# Substitutions at the interface of a terminase minibinder

The target is a terminase.

Target sequence: MKNDKYLKDKLTKNQIKKINETEDYLTSQIDKENNVEVEKVERYINLLRLFYALDVYIEQSGPITIVKNASQEFVKANPAIAEKNKVSGSLLALEKSFHLDKKAEERRKLEQAKGPDLT

Starting binder sequence: SYEELLEAIKAIAQMVSQGNNARLDLKDVKQLVEAVKRMIKDEESKDDLKEIDKMLKEAEETDDDDELIDKMMKLLNKMISLAKKKIKKANQ

This is the structural model for those sequences.
Amino acid sequence: MKNDKYLKDKLTKNQIKKINETEDYLTSQIDKENNVEVEKVERYINLLRLFYALDVYIEQSGPITIVKNASQEFVKANPAIAEKNKVSGSLLALEKSFHLDKKAEERRKLEQAKGPDLT
Amino acid sequence: SYEELLEAIKAIAQMVSQGNNARLDLKDVKQLVEAVKRMIKDEESKDDLKEIDKMLKEAEETDDDDELIDKMMKLLNKMISLAKKKIKKANQ
């Protein structure tokens, strides 16, 4: 797994709690008989674990490395930042695929039917 | 190089804009400010660096996470503007 170096550090107890709560929530929103949806939840949770592991890695390693060479200074961003941004994009894509915003929109449309002058 | 600094600022700005952990992100932004101050020391940038220090202090004193995110984004955009100005000057 190309991200193995980021997965060596322990997640915080709060991060683990958030992972478990998110898994419980997403599982409640899917058809448990639909293996594609079950696999999407598992994929989301694996990415979320990686996302939090990247947070831990960045905090321990720092966001910036400055390399001095004689009178020159070179700046390098921690490559984990770029990986975290990529993982965040994948998480967002999976979130949309669960259609949670469509479910929330359907609830809002029901509420609007009670008060049709909403803008 | 200033281009590398600009890329680092942009990566951190993208991370902060997601709003997942404002207090953790503030630590990274503070280290980024120190990197900017280390690489940009010319007299023409002095006022910009003073403003950046002021903006960081205001962010550190902010208790509300949403306000903190907004202040960090303004600070990051200021640092982006400064880095871009240095890149233009270096290319002259």
């Amino acid at each position: 797994m190309k991200n193995d170096k980021y997965l060596k550090d322990k997640l915080t107890k709060n991060q683990i709690k958030k992972i478990n709560e998110t898994e419980d929530y997403l599982t409640s929103q899917i058809d448990k008989e639909n293996n594609v949806e079950v696999e999407k939840v598992e994929r989301y949770i694996n990415l979320l674990r990686l996302f939090y592991a990247l947070d831990v890695y960045i905090e321990q390693s720092g966001p910036i490395t400055i390399v001095k060479n004689a009178s020159q200074e070179f700046v390098k961003a921690n490559p984990a930042i770029a990986e975290k941004n990529k993982v965040s994009g994948s998480l967002l894509a999976l979130e949309k695929s669960f259609h949670l915003d469509k479910k929330a929109e359907e609830r809002r449309k029901l509420e609007q039917a009670k008060g049709p002058d909403l803008t | 190089s200033y281009e590398e600094l600009l890329e680092a600022i942009k990566a951190i700005a993208q991370m902060v804009s997601q709003g997942n952990n404002a207090r953790l992100d503030l630590k990274d932004v503070k280290q980024l400010v120190e990197a900017v101050k280390r690489m940009i020391k010319d007299e023409e940038s002095k006022d910009d660096l003073k403003e950046i220090d002021k903006m960081l202090k205001e962010a550190e004193e902010t208790d509300d996470d949403d306000e903190l995110i907004d202040k960090m984004m303004k600070l990051l955009n200021k640092m982006i503007s400064l880095a871009k100005k240095k890149i233009k000057k270096a290319n002259q």

Every structure and every effect on binding described here comes from a model that predicts complexes and scores their interfaces; none is measured.

## Helix 1 and its neighbours

Problem: Binder M15, on helix 1, rests against target K84, and binder D28, on helix 2, against target P63. What do M15->F and D28->S do together?

Solution: The variant is a far poorer predicted binder than its parent sequence, the best design so far, and cannot be placed reliably on the target. A rigid ring may not fit where flexible methionine does, but the two substitutions are not separated.

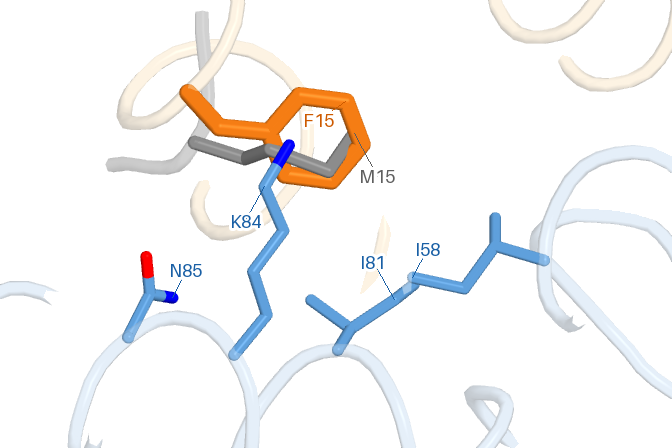
M15->F near target I58, I81, K84 and N85, with the old side chain gray, the new one orange and target residues blue. Only one of the repeated predictions is pictured each time, with dashes for its possible hydrogen bonds; the text goes by what most predictions agree on, which may be fewer bonds.

Problem: Binder E4 hydrogen-bonds to the backbone of target V75, binder I12 lies against target I64 and I81, and binder Q31 meets target P63. What follows from E4->Y, I12->E and Q31->K?

Solution: By the score, this variant is far inferior. No dependable binding pose emerges. Burying a charge between the target's isoleucines is a plausible cause, though the other substitutions may contribute.

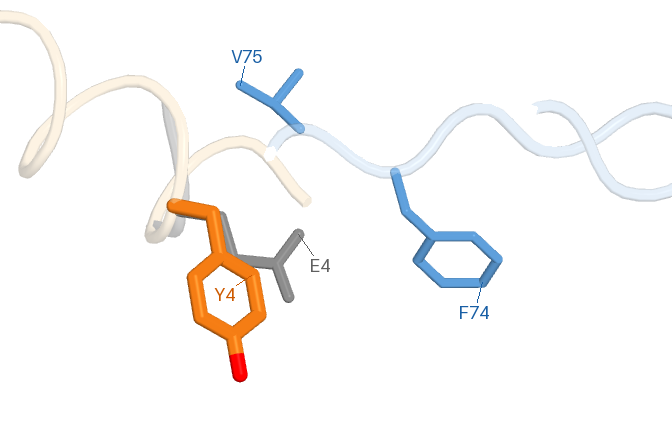
E4->Y near target F74 and V75, with the variant overlaid on the parent's pose.

Problem: How does I12->V alone fare, shortening the side chain that meets target I64 and I81?

Solution: It gives a poorer predicted binder. Valine only grazes target P63 and I81, and binder L32 shifts from target I64 to P63. The shorter side chain probably fills this hydrophobic patch less well.

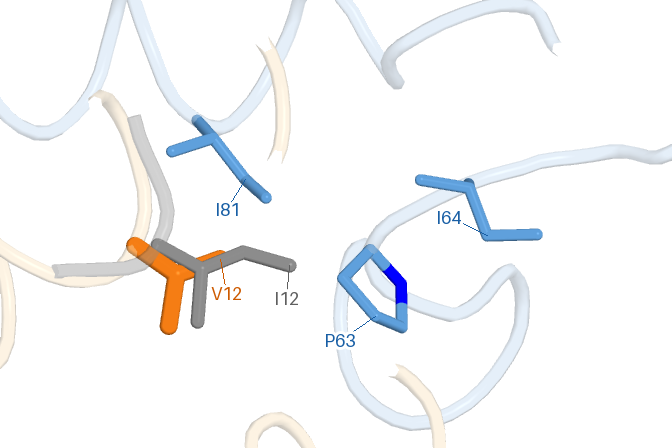
I12->V beside target P63, I64 and I81.

Problem: Binder A11 shares a backbone hydrogen bond with target N85, while binder A35, on helix 2, skims target I64 and I66. What happens with A11->E and A35->R?

Solution: A much poorer predicted binder results, with no trustworthy placement. Long, charged arginine may suit the neighbouring isoleucines badly, but the glutamate could share responsibility.

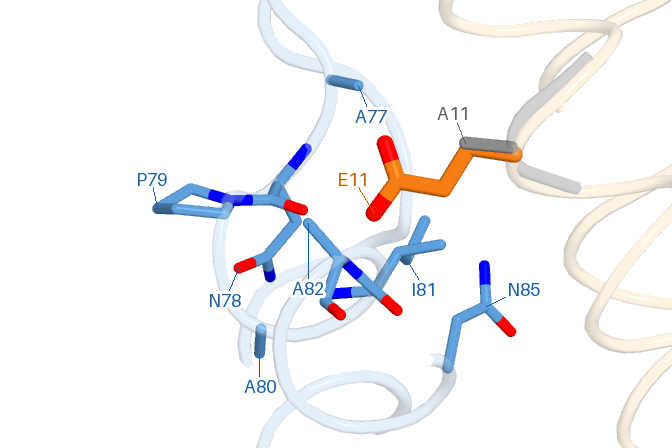
A11->E near target I81, A82 and N85, with the variant overlaid on the parent's pose.

Problem: M15->Q puts a polar amide in place of the methionine lying against target K84. What is the effect?

Solution: The variant is inferior by the score. Glutamine makes only faint contact with target I58, I81, K84 and N85. Since the two side chains are similar in length, methionine's hydrophobic character probably matters.

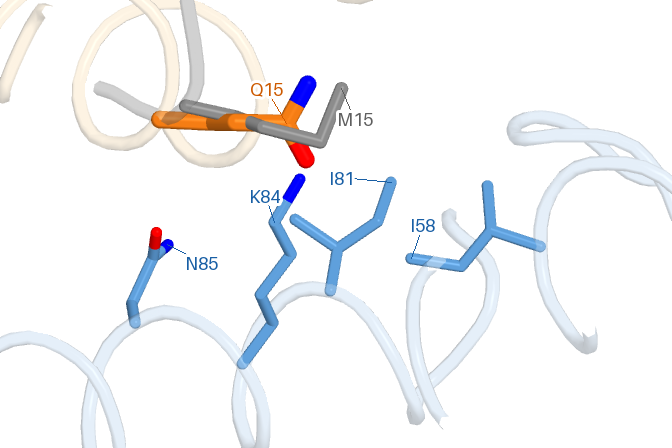
M15->Q among target I58, I81, K84 and N85.

Problem: Binder S1, just before helix 1, brushes the target strand at E73, F74 and V75. What does S1->P do?

Solution: It makes a better predicted binder, which becomes the parent sequence. Proline itself only grazes target F74. Binder E4 now meets target F74 and binder A35 meets target V75, while binder L32 leaves target I64. Proline may stiffen the start of the helix; its own contacts do not explain the gain.

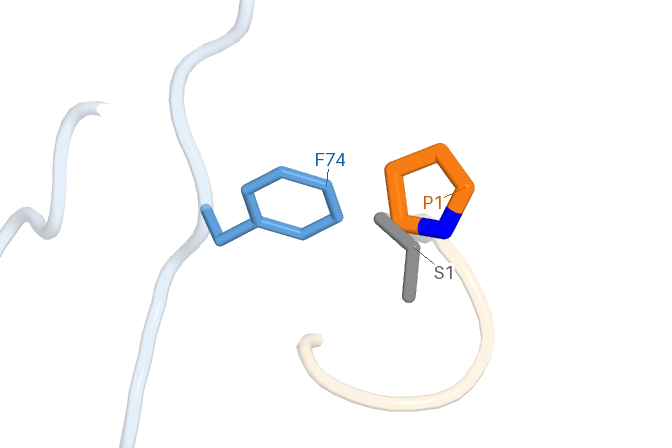
S1->P beside target F74.

## Around target P63 and N85

Problem: Binder L5, on helix 1, touches target V75, and binder D28 touches target P63. How do L5->I and D28->I fare?

Solution: The pair is superior by the score, and both enter the parent sequence. Binder I5 keeps the contact with target V75, while binder I28 spans target I58, G62 and P63. The contacts just gained by binder E4 and A35 disappear. Replacing a charge with hydrocarbon on this nonpolar surface is the likely benefit, although neither substitution is tested alone.

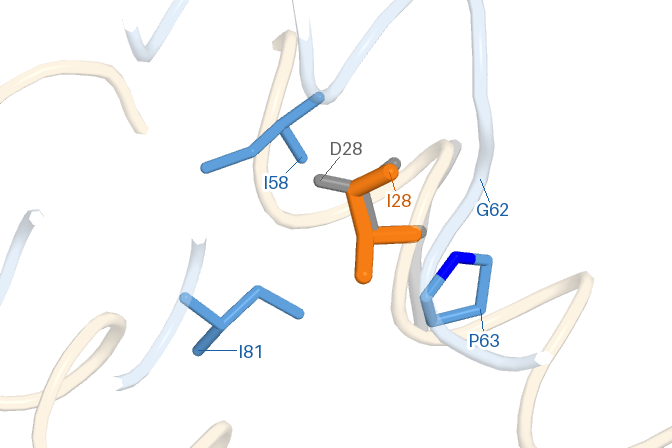
D28->I near target I58, G62, P63 and I81.

Problem: Binder I28 covers target I58, G62 and P63, whereas binder P1 and I69 (helix 4) have no stable target contact. What comes of P1->S, I28->Y and I69->T?

Solution: This is a poorer predicted binder. Tyrosine retains target I58 and P63 and hydrogen-bonds to the backbone of target E59, but binder L24 loses target E59 and binder A35 loses target I64. The ring may displace helix 2, though removing proline or disturbing helix 4 could also matter.

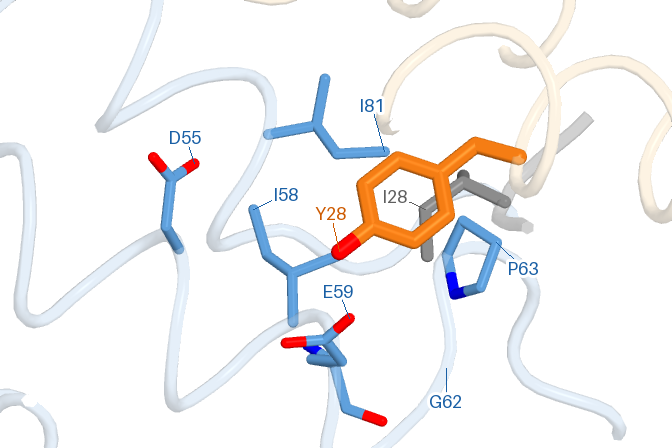
I28->Y near target I58, E59, G62 and P63.

Problem: Target N85 shares a backbone hydrogen bond with binder A11 and lies against binder Q14. What if A11->E is paired with Q14->F?

Solution: The score rates the variant inferior. Glutamate keeps the backbone bond, adds its own hydrogen bond to target N85 and touches target A82. Phenylalanine still meets target N85, but binder M15 loses its backbone hydrogen bond there, a loss that may outweigh the gains.

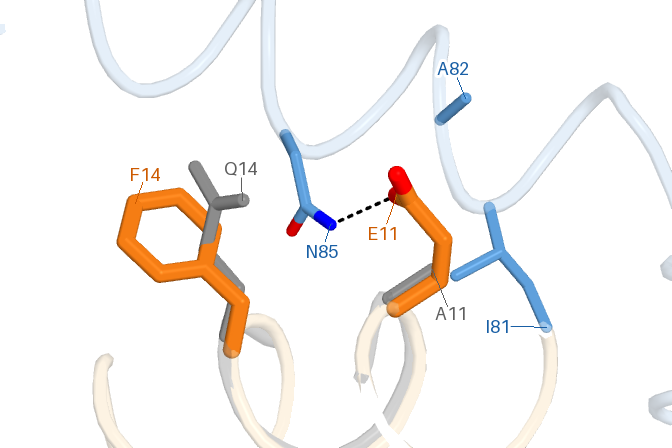
A11->E and Q14->F near target I81, A82 and N85.

Problem: Binder Q31, on helix 2, sits against target P63. Does Q31->E change the prediction?

Solution: The variant is about equal by the score and is not kept. Glutamate still meets target P63, while binder A35 trades target I64 for V75. The contact appears to tolerate either an amide or an acid of this shape.

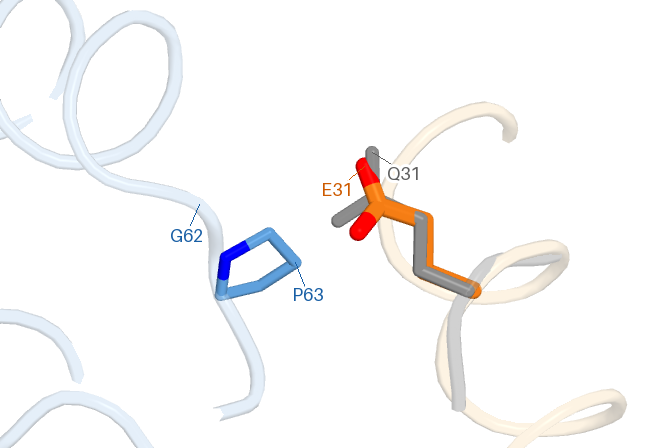
Q31->E beside target G62 and P63.

## The two target helices

Problem: In the present parent sequence, binder I12 contacts target P63 and I81, and binder L24, on helix 2, contacts target D55 and E59. What do I12->T and L24->Y yield?

Solution: They yield a comparable predicted binder, and the parent sequence stays. Threonine only skims target P63 and I81, while tyrosine lies against target D55 and hydrogen-bonds to its backbone. Binder E4, E7 and A8 pick up target V75, A77 and I64, respectively. These additions may offset looser packing at position 12.

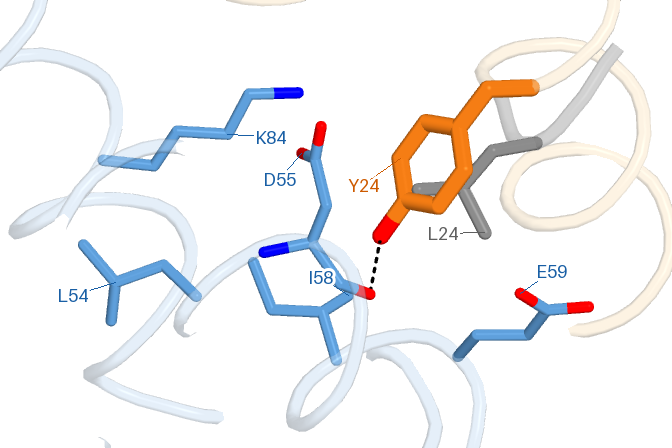
L24->Y near target D55, I58 and E59.

Problem: Binder Q14 meets target N85, binder N21 in the loop after helix 1 brushes target D55, and binder L24 rests on target D55 and E59. How do Q14->E, N21->D and L24->I perform?

Solution: Together they make a poorer predicted binder. Glutamate keeps target N85, aspartate has no lasting contact, and isoleucine scarcely reaches target D55. Binder M15 and I28 lose target I81 and P63, respectively, although binder E4 and A11 gain target V75 and I81. Repulsion between the new aspartate and target D55, or the altered branching at position 24, may be responsible.

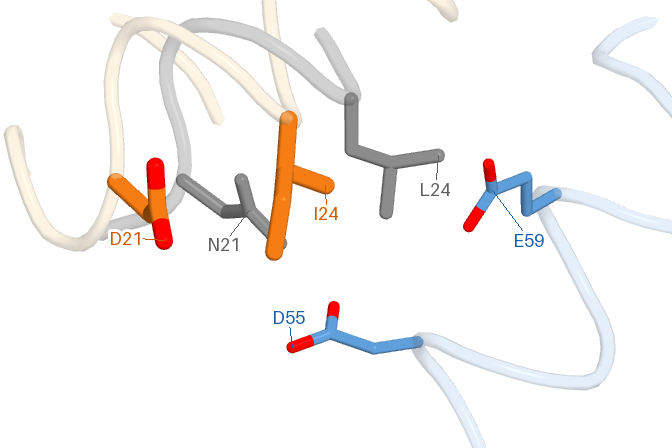
L24->I and N21->D near target D55 and E59.

Problem: Binder Q14 touches target N85, and binder loop residue N20 touches target F51. Binder M15 lies against target I81 and K84, with a backbone hydrogen bond to target N85. What happens with Q14->E, M15->Y and N20->M?

Solution: The variant is greatly inferior by the score, and its position on the target is uncertain. As with phenylalanine, a ring at position 15 may crowd the site, though neither ring is tested alone.

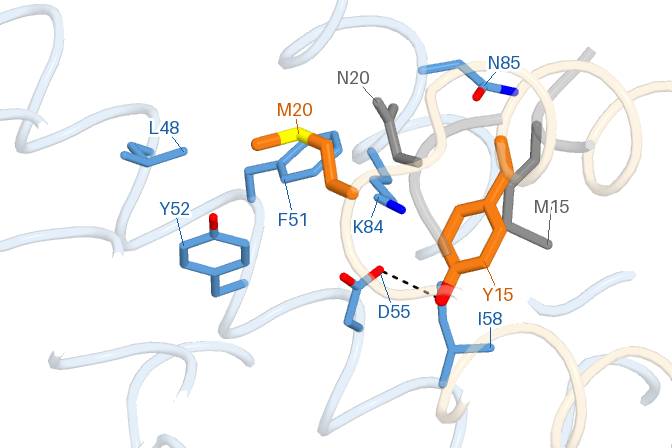
M15->Y and N20->M near target F51, I58, K84 and N85.

Problem: With binder Q14 against target N85 and binder N21 just reaching target D55, what do Q14->H and N21->R do?

Solution: They produce a far poorer predicted binder. Histidine keeps target N85. Arginine settles on target F51, which binder N20 no longer touches, and binder L24 loses target E59. Arginine may rearrange the loop, but the contacts do not fully explain so large a drop.

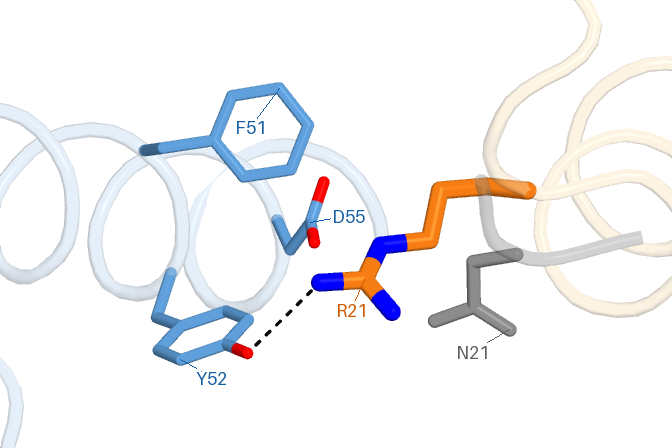
N21->R near target F51, Y52 and D55.

## The two ends of the interface

Problem: Binder N20 meets target F51, and binder Q31 meets target P63. Binder R38, on helix 2, lies along target I66 and E73, forming a salt bridge with the latter. What results from N20->D, Q31->E and R38->H?

Solution: The variant is a better predicted binder, and all three substitutions join the parent sequence. Aspartate keeps target F51 and forms a salt bridge with target K84, despite the nearby negative charge of target D55. Glutamate keeps target P63, and histidine keeps target I66 and E73, with a hydrogen bond replacing the salt bridge. Binder N21 now hydrogen-bonds to target D55, binder Q18 presses against target S88, and binder L32 takes over target I64 from binder A35.

Since Q31->E alone changes little, the gain probably comes from position 20 or 38, with the new salt bridge a plausible source.

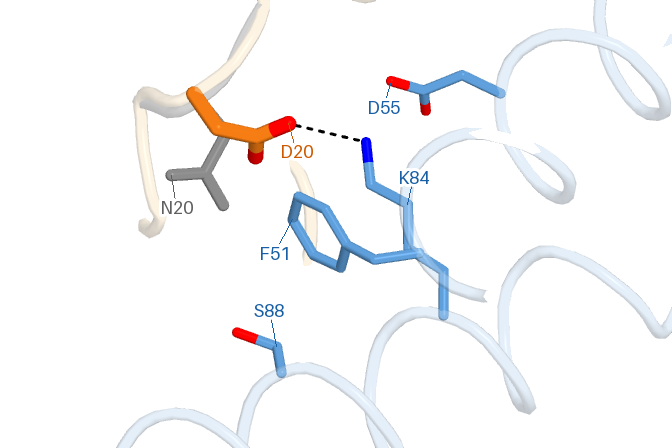
N20->D among target F51, D55, K84 and S88.

Problem: Binder E4 now lightly touches target F74 and V75, and binder A11 retains its backbone hydrogen bond with target N85. What is the effect of E4->D and A11->R?

Solution: The score is essentially unchanged, so neither is kept. Aspartate makes the same light contacts, and arginine preserves the backbone bond while reaching target A82. Position 11 probably has room for a longer side chain.

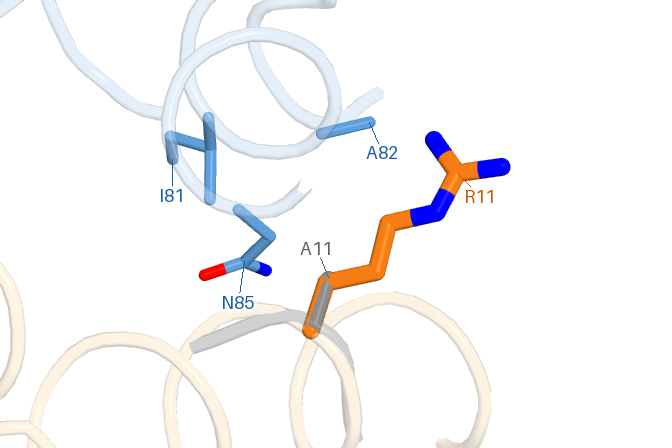
A11->R near target I81, A82 and N85.

## What the target wants from a binder

The best design carries S1->P, L5->I, N20->D, D28->I, Q31->E and R38->H. It is a far better predicted binder than the starting design, and its interface is modelled with confidence.

Final binder sequence: PYEEILEAIKAIAQMVSQGDNARLDLKIVKELVEAVKHMIKDEESKDDLKEIDKMLKEAEETDDDDELIDKMMKLLNKMISLAKKKIKKANQ

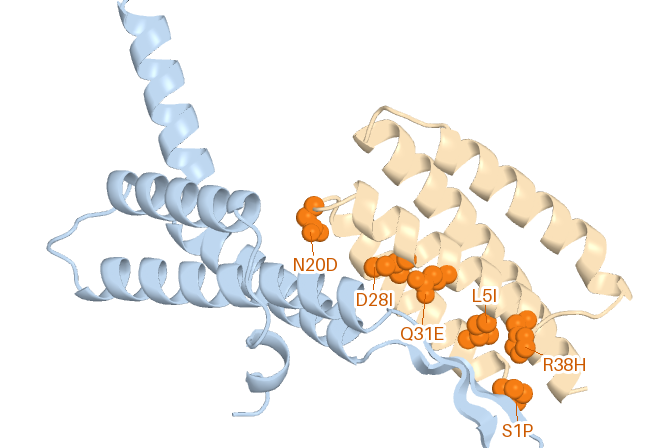
The final complex, with the target pale blue, the binder pale orange and side chains that differ from the start as orange spheres.

The predictions favor a hydrophobic, nonaromatic centre: binder I12 against target I64 and I81, flexible binder M15 along target K84, and binder I28 over target I58 and P63. Single substitutions support I12 and M15, as well as proline at position 1. Binder I5, L32 and M39 extend the nonpolar contact to target I64 and V75, and binder L24 covers target D55 and E59.

Around that centre, they favor matched polar partners: an acid at binder position 20 facing target K84, and histidine at 38 facing target E73, although these arrive together. Binder Q14 meets target N85, binder Q18 and N21 hydrogen-bond to target S88 and D55, and binder K27 pairs with target E59. Binder positions 4, 11 and 31 tolerate some change.

The predictions disfavor glutamine at binder position 15 and shortening position 12 without compensating contacts. With less certainty, because the evidence comes from combined substitutions, they also disfavor rings at 15 or 28, a charge at 12, arginine at 35, and replacing Q14 or N21.